# Side-chain replacements in a nanobody against a DUF370 protein

The nanobody covered a surface of helix, strands and loops on a DUF370 domain-containing protein from a Clostridiaceae bacterium, where hydrophobic side chains lay among charged ones. All structures and binding effects described here were computed, not measured.

Target sequence: MYVHIGGEYVVSDRFIVAIIDLDHVYPHQTDMKRFLMAQEKSGRMEYIGTELPQSLIITMDRSFVSPLSSQTIVQRMLKGAENQEKTIPKSM

Starting nanobody: QVQLVETGGGLVQPGGSLRLSCTASGFSIKNAIMTWYRQAPGKQRELVAVINSGGTYKNYTDSVRGRFTISRDNTKNMVYLQMNSLKPEDTAVYYCNVLLSDSWGQGTQVTVSS

Here is the predicted structure of the unmutated complex.
């Protein structure tokens, strides 16, 4: 199932590894900081839109900086799963 | 030792300009996504601006868009925030950081007052 993560970008939810809230930086995210630097060096960072970023979406291939909140993206993933269930014939 | 040192703050009148500088030592910012945050008295720290490693992506909070410009000089290991048309509501301590870092410097005070 594909999830809209801002702008014109859609990704398969099966490839999403993590969704990180950029509004709340937690202690001990040092490994994530190093990971982002490596993604930037290798050209695997995508920047979405013209608004201040609110989330980082890490996928199996590349990472996305998105103006959508992490909560919004998670909510879309949940609605996508719900919609797939609704397209299956129901007994009720 | 890894450090980020903010300088260039001061007292200015409304409509004035300041240029903040951020000097990184102990690591290279060459591949880092760099940010400016600010914290006003009694408020939570807020993201103001972000710049990717190559400077091809820059973004700003709405209240400063068109007035502030983030830039970087990777060869000098420095990040800048040019602040124009300053308003009293821009009064805060300004911090630079690497995206997702929880290690904060002392910051630099910006005070906009008539």
């Amino acid at each position: 199932m594909y999830v809209h993560i801002g702008g014109e970008y859609v990704v398969s939810d099966r490839f999403i590894v993590a969704i990180i809230d950029l509004d709340h930086v937690y202690p001990h995210q040092t490994d994530m900081k190093r990971f982002l630097m490596a993604q930037e060096k290798s050209g695997r960072m995508e920047y979405i839109g013209t608004e201040l970023p609110q989330s980082l979406i890490i996928t199996m291939d590349r990472s996305f900086v998105s103006p959508l909140s992490s909560q919004t993206i998670v909510q879309r993933m949940l609605k996508g799963a719900e919609n797939q269930e609704k397209t299956i014939p129901k007994s009720m | 030792q890894v450090q980020l040192v903010e300088t260039g703050g001061g007292l200015v009148q409304p409509g004035g300009s300041l240029r903040l500088s951020c000097t990184a030592s102990g690591f290279s910012i060459k591949n880092a996504i760099m940010t400016w945050y600010r914290q006003a008295p009694g408020k939570q720290r807020e993201l103001v601006a972000v710049i990717n490693s190559g400077g091809t992506y820059k973004n700003y909070t709405d209240s400063v868009r068109g007035r502030f410009t983030i830039s970087r000089d990777n060869t000098k290991n420095m990040v800048y925030l040019q602040m124009n048309s300053l308003k009293p509501e821009d009064t805060a301590v300004y911090y630079c950081n690497v995206l997702l870092s929880d290690s904060w410097g002392q910051g630099t005070q910006v005070t906009v007052s008539s």

Residues were numbered sequentially along each chain, without an antibody scheme. Initially, the binder's CDR1 met target Met37, Lys41 and Tyr47, CDR2 extended from target Glu40 to Pro53, and CDR3 lay against target Ile20, Leu22, Met32 and Leu36.

## p.Ser28Arg + p.Leu99Thr

The predicted affinity of p.Ser28Arg + p.Leu99Thr was far below that of the starting design. Binder Ser28 had grazed target Met37, while Leu99 had rested on target Leu22. The mutant could not be placed reliably, perhaps partly because threonine brought a hydroxyl to a hydrophobic contact.

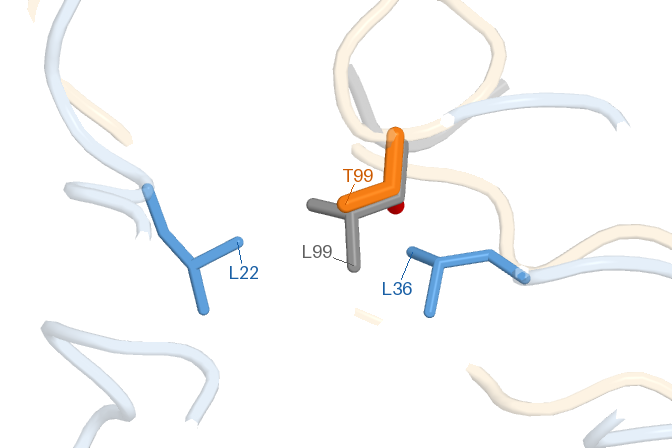
The p.Leu99Thr site, with the old side chain gray, the new one orange, and target Leu22 and Leu36 blue. Each close-up shows one of several predicted models, with close polar atoms joined by dashes; a bond that most other predictions lack is treated as absent in the text.

## p.Leu99Val

The binder carrying p.Leu99Val underperformed the starting design in modelled binding. Whereas leucine had packed against target Leu22, valine only brushed Leu22, Lys33 and Leu36. Hydrophobicity alone thus seemed insufficient without leucine's reach.

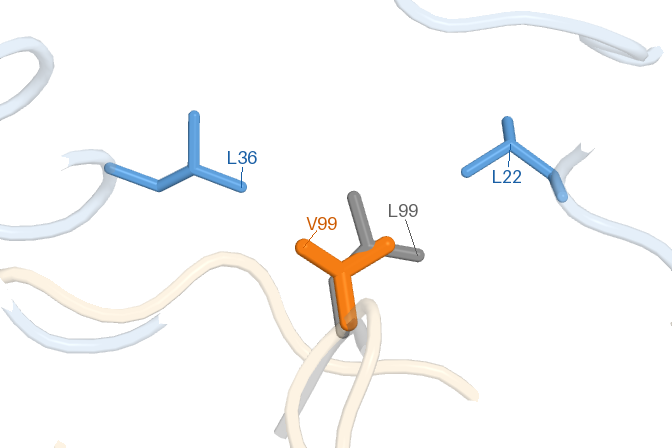
The p.Leu99Val site with target Leu22 and Leu36.

## p.Ser53Thr + p.Tyr57Arg

With p.Ser53Thr + p.Tyr57Arg applied, predicted binding fell far below the starting level. Binder Ser53 had hydrogen-bonded to target Glu40 through backbone and side chain, and Tyr57 had lain against target Tyr47. No dependable pose emerged; crowding by threonine's methyl group or loss of the aromatic contact could have contributed.

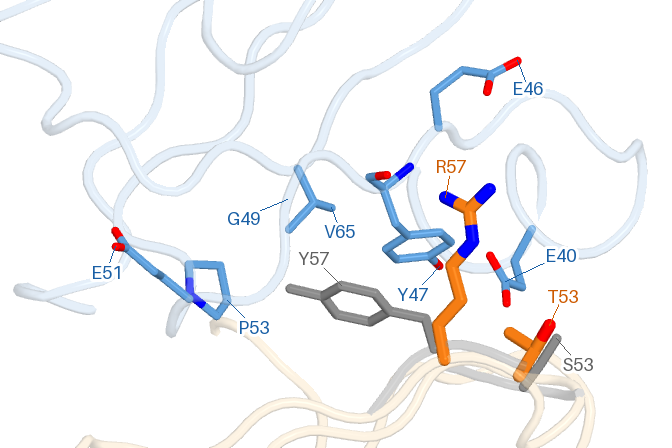
The p.Ser53Thr + p.Tyr57Arg mutant laid onto the earlier pose, near target Glu40 and Tyr47.

## p.Ala32Gly

The computed affinity of p.Ala32Gly was about that of the starting design, which was retained. Removing the methyl group reduced packing against target Met37 to a glancing touch, suggesting that this contact contributed little.

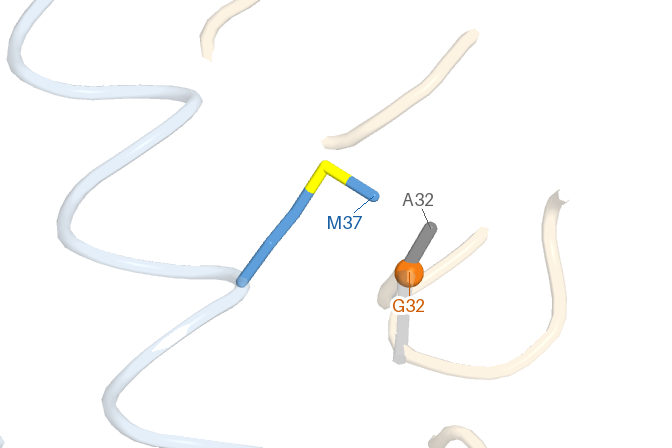
The p.Ala32Gly site with target Met37.

## p.Ser28Thr + p.Ile33Met + p.Asp102Asn

The binder carrying p.Ser28Thr + p.Ile33Met + p.Asp102Asn roughly matched the starting design in predicted binding and was not kept. Thr28, like serine, skimmed target Met37. Met33 preserved isoleucine's contact with target Tyr47 and also reached Glu40 and Val65. Asn102 exchanged packing against target Pro27 for hydrogen bonds with Gln29 and Asp31. Binder Ser53, however, stopped packing against target Glu40, which may have offset these gains.

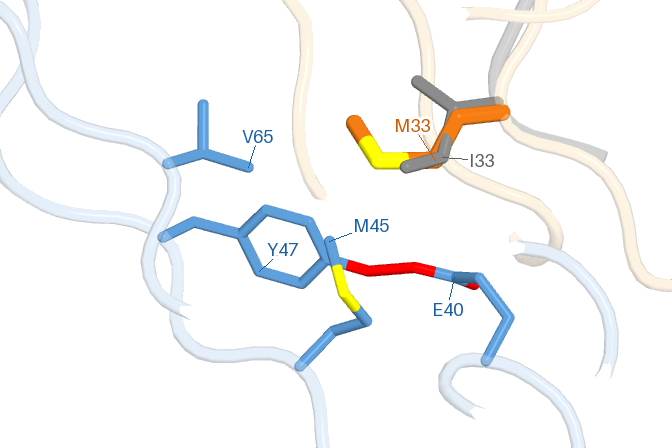
The p.Ile33Met site with target Glu40, Met45, Tyr47 and Val65.

## p.Ser53Arg + p.Asp102Leu

With p.Ser53Arg + p.Asp102Leu, binding was expected to be much weaker than at the start. Binder Ser53 had bonded to target Glu40 and Asp102 had touched target Pro27, but the mutant's position was unresolved. Although arginine can pair with glutamate, it may have been too bulky for serine's place.

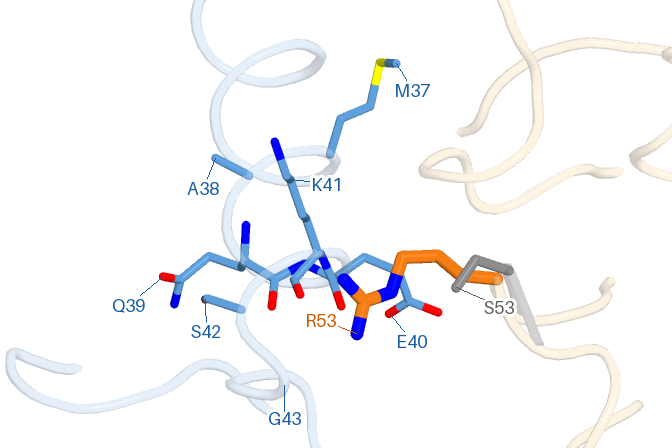
The p.Ser53Arg replacement laid onto the earlier pose, near target Met37, Glu40 and Lys41.

## p.Ile33Phe + p.Asn59Ile + p.Leu100Ser

The modelled affinity of p.Ile33Phe + p.Asn59Ile + p.Leu100Ser was far lower than the starting design's, and no credible complex resulted. Binder Ile33 had contacted target Tyr47, Asn59 had hydrogen-bonded to the target backbone at Thr50 and Glu51, and Leu100 had nestled among target Ile20, Met32, Leu36 and Leu56. Added bulk, a missing amide and a vacated hydrophobic pocket were all plausible causes.

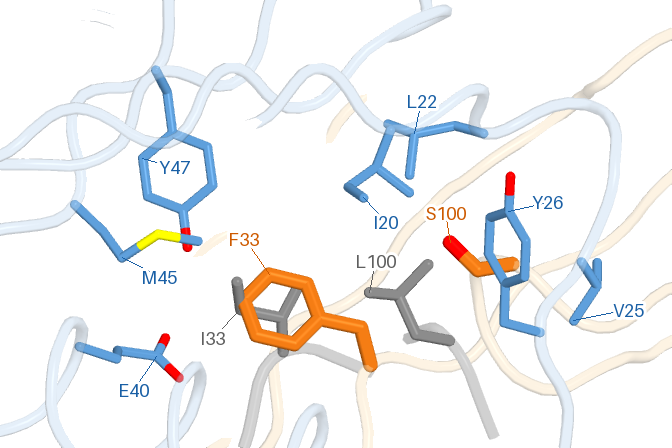
The p.Ile33Phe and p.Leu100Ser sites with target Ile20, Leu22, Met45 and Tyr47.

## p.Tyr57Met

The binder carrying p.Tyr57Met fell far short of the starting design in predicted binding. Tyrosine had packed against target Tyr47, and this replacement alone left the pose uncertain. A flexible hydrophobic chain apparently could not substitute for the flat phenolic ring.

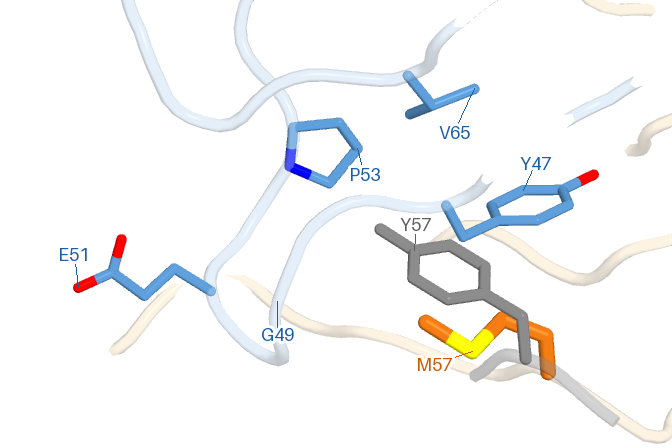
The p.Tyr57Met site with target Tyr47, Pro53 and Val65.

## p.Ala32Leu + p.Gly54Ser

With p.Ala32Leu + p.Gly54Ser applied, computed binding dropped sharply from the starting level. Binder Ala32 had sat against target Met37, and Gly54 had just reached target Glu40. The mutant lacked a trustworthy pose, possibly because one or both positions had little room for a larger residue.

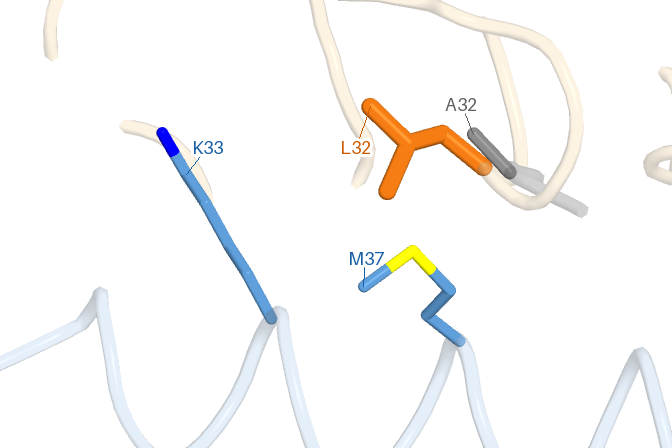
The p.Ala32Leu site with target Lys33 and Met37.

## p.Asn31Phe + p.Asn52Tyr + p.Leu100Trp

The expected affinity of p.Asn31Phe + p.Asn52Tyr + p.Leu100Trp was much lower than the starting design's. Binder Asn31 had met target Lys41, Asn52 had met target Tyr47, and Leu100 had occupied the hydrophobic pocket. The aromatic rings may have overfilled the interface, but without a reliable pose none could be singled out.

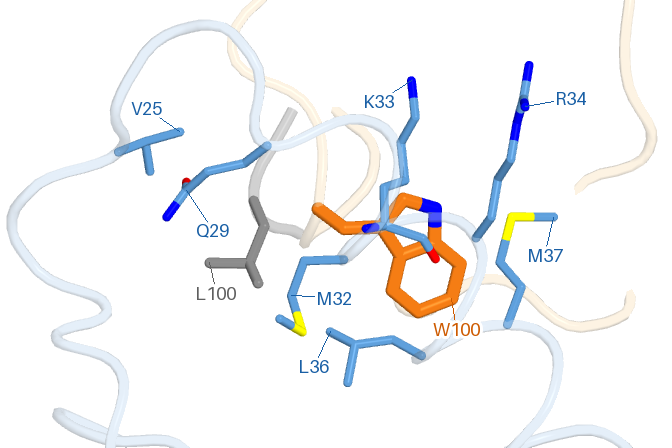
The p.Leu100Trp replacement laid onto the earlier pose, near target Met32, Lys33 and Leu36.

## p.Asn52Asp + p.Tyr57Ser + p.Asn59Ala

The binder carrying p.Asn52Asp + p.Tyr57Ser + p.Asn59Ala greatly underperformed the starting design in modelled binding and had no well-defined placement. It introduced a charge beside target Tyr47, removed the ring resting on that residue, and lost the amide that bonded to target Thr50 and Glu51. Judging from p.Tyr57Met, losing the tyrosine might have sufficed.

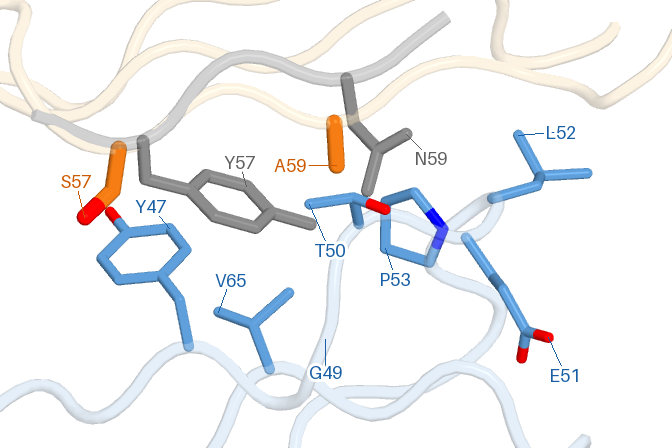
The p.Tyr57Ser and p.Asn59Ala sites with target Tyr47, Thr50 and Glu51.

## p.Phe27Leu + p.Leu100Phe

With p.Phe27Leu + p.Leu100Phe, predicted binding was enhanced over the start, making this the best design so far. Binder Phe27 had lacked a stable target contact, whereas Leu27 packed against target Met37. Phe100 kept target Ile20, Met32 and Leu36, lost Leu56, and added Leu22, Tyr26, Gln29 and Lys33, its backbone hydrogen-bonding to Gln29. New packing at either position could have explained the gain, and both replacements were carried forward.

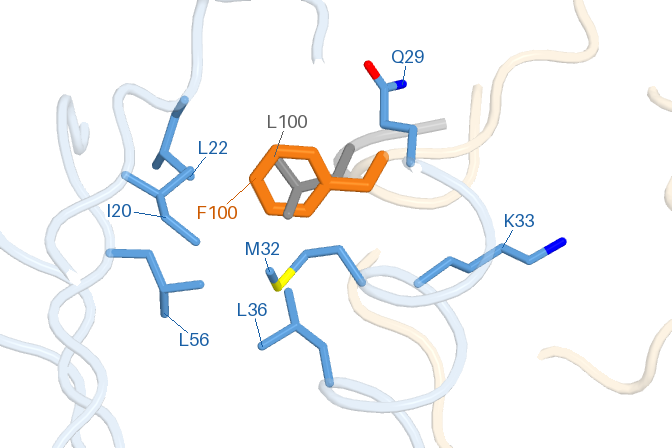
The p.Leu100Phe site with target Ile20, Leu22, Gln29, Met32 and Leu36.

## p.Ala32Gly + p.Gly55Ser + p.Phe100Leu

The computed affinity of p.Ala32Gly + p.Gly55Ser + p.Phe100Leu exceeded that of the best design so far, and all three replacements were kept alongside Leu27. Gly32 loosened the contact with target Met37, while Ser55, like glycine before it, made no lasting contact. The restored Leu100 packed against target Ile20, Met32 and Leu36 and formed backbone-to-backbone hydrogen bonds with Met32 and Lys33.

Elsewhere, binder Leu27 gained target Lys33, Ile33 traded target Glu40 for Met45, and Tyr37 bonded to the backbone of target Leu22. Binder Asn31 and Asn59 stopped packing against target Met37 and Thr50, respectively. The interface seemed to have resettled, and no single replacement could be credited.

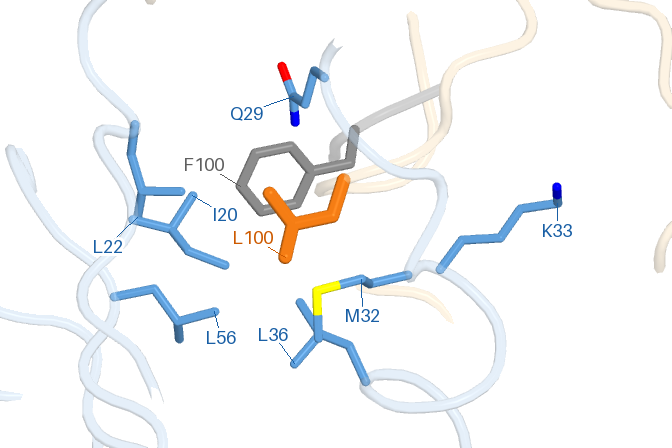
The p.Phe100Leu site with target Ile20, Met32, Lys33 and Leu36.

## p.Gly54Asn + p.Tyr57Leu

The binder carrying p.Gly54Asn + p.Tyr57Leu lagged far behind the best design so far in predicted binding. Asn54 lost glycine's faint contact with target Glu40, and binder Ile33 parted from target Met45. Leu57 still lay against target Tyr47, so either aliphatic packing was a poor substitute for the ring, or losing glycine disturbed the loop, or both.

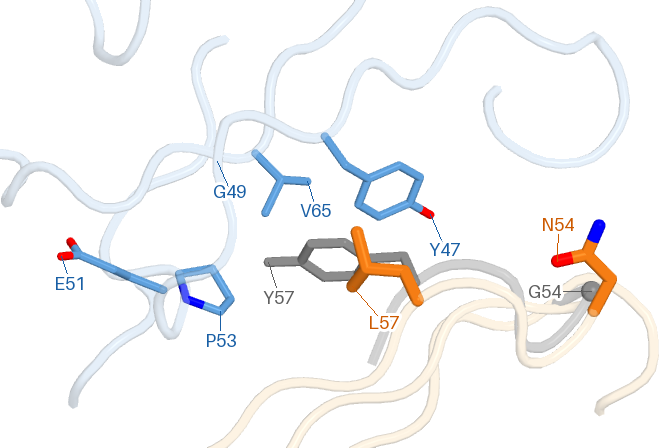
The p.Gly54Asn + p.Tyr57Leu sites with target Tyr47, Pro53 and Val65.

## p.Gly32Leu + p.Ser101Asn

With p.Gly32Leu + p.Ser101Asn, modelled binding was greatly reduced relative to the best design so far. Leu32 packed against target Met37, which glycine had only grazed, and Asn101 added a hydrogen bond to serine's contact with target Lys33. Contacts also appeared at target Thr50 and Pro27. However, binder Leu27 lost target Lys33 and Met37, and Ile33 lost target Met45, suggesting that Leu32 displaced its CDR1 neighbours.

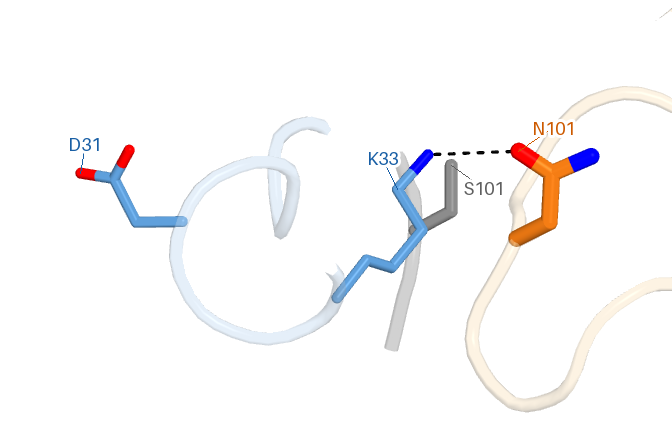
The p.Ser101Asn site with target Asp31 and Lys33.

## p.Val50Ile

The predicted affinity of p.Val50Ile was higher than that of the best design so far, and the replacement was kept. Like valine, isoleucine rested on target Pro53, while binder Ile33 gained target Leu36 and Glu40. The extra carbon may have improved the fit while preserving the β-branched shape.

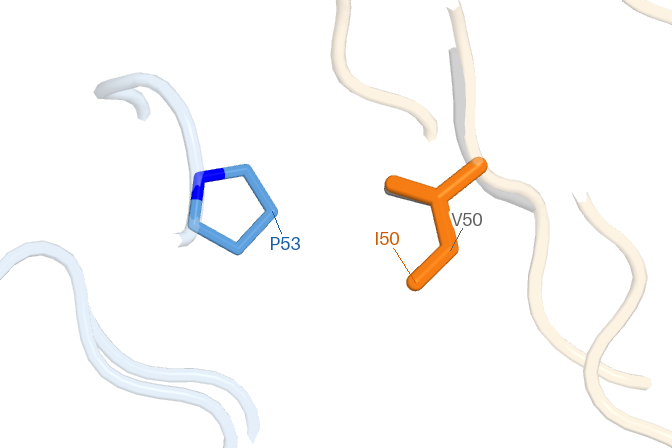
The p.Val50Ile site with target Pro53.

## p.Asn52Phe + p.Tyr57Trp + p.Ser101Trp

The binder carrying p.Asn52Phe + p.Tyr57Trp + p.Ser101Trp substantially underperformed the best design so far in computed binding. Binder Asn52 and Tyr57 had both contacted target Tyr47, while Ser101 had leaned on target Lys33 and bonded through its backbone to Gln29. No convincing pose remained, possibly because the larger rings could not be accommodated.

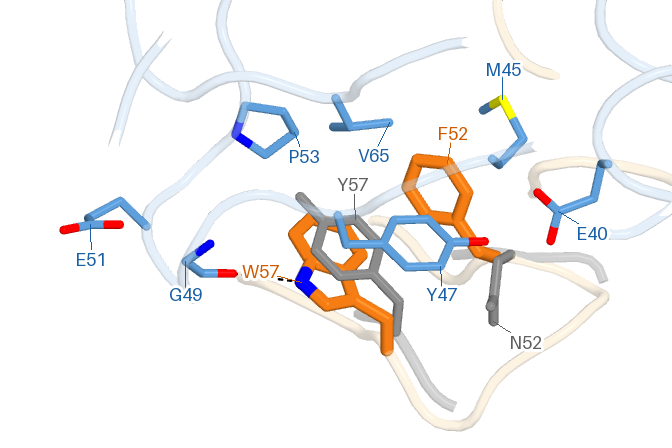
The p.Asn52Phe and p.Tyr57Trp sites with target Glu40, Met45, Tyr47 and Pro53.

## The final design and the target's preferences

The best design overall was p.Phe27Leu + p.Ala32Gly + p.Val50Ile + p.Gly55Ser. It had a confidently modelled interface and was predicted to bind far better than the starting nanobody.

Final sequence: QVQLVETGGGLVQPGGSLRLSCTASGLSIKNGIMTWYRQAPGKQRELVAIINSGSTYKNYTDSVRGRFTISRDNTKNMVYLQMNSLKPEDTAVYYCNVLLSDSWGQGTQVTVSS

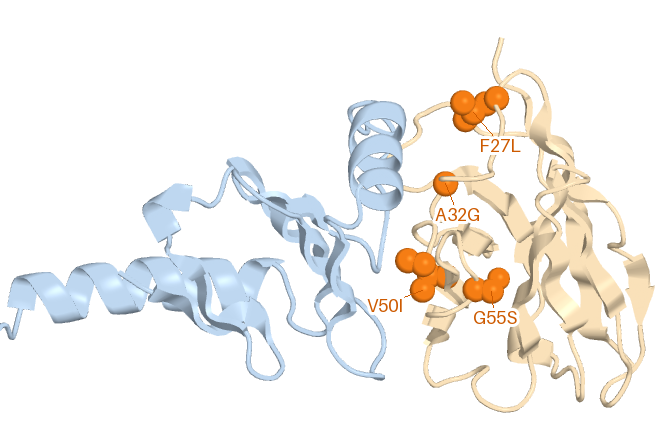
The final complex, with the target pale blue, the binder pale orange and side chains differing from the start as orange spheres.

The predictions favored medium-sized hydrophobic side chains across the interface: binder Leu100 among target Ile20, Met32, Leu36 and Leu56, Leu99 on target Leu22, Leu27 on target Lys33 and Met37, and Ile50 on target Pro53. Binder Ile33 bridged the target's helix and strand. Phenylalanine at binder position 100 and methionine at 33 were tolerated in combination with other replacements.

They also favored binder Tyr57 against target Tyr47, with compact hydrogen-bonding residues nearby: Ser53 for target Glu40 and Asn59 for the target backbone at Thr50 and Glu51. The binder's framework Tyr37, Arg45 and Leu47 held the target loop from Leu22 to Val25, but were never varied.

The clearest changes to avoid were shortening binder Leu99 and replacing Tyr57. Leucine at position 32, larger residues at 53 or 54, and several new aromatic rings at once were also disfavored, although only combined mutants supported this. Additional contacts did not by themselves improve predicted binding, particularly when neighbouring residues lost their packing.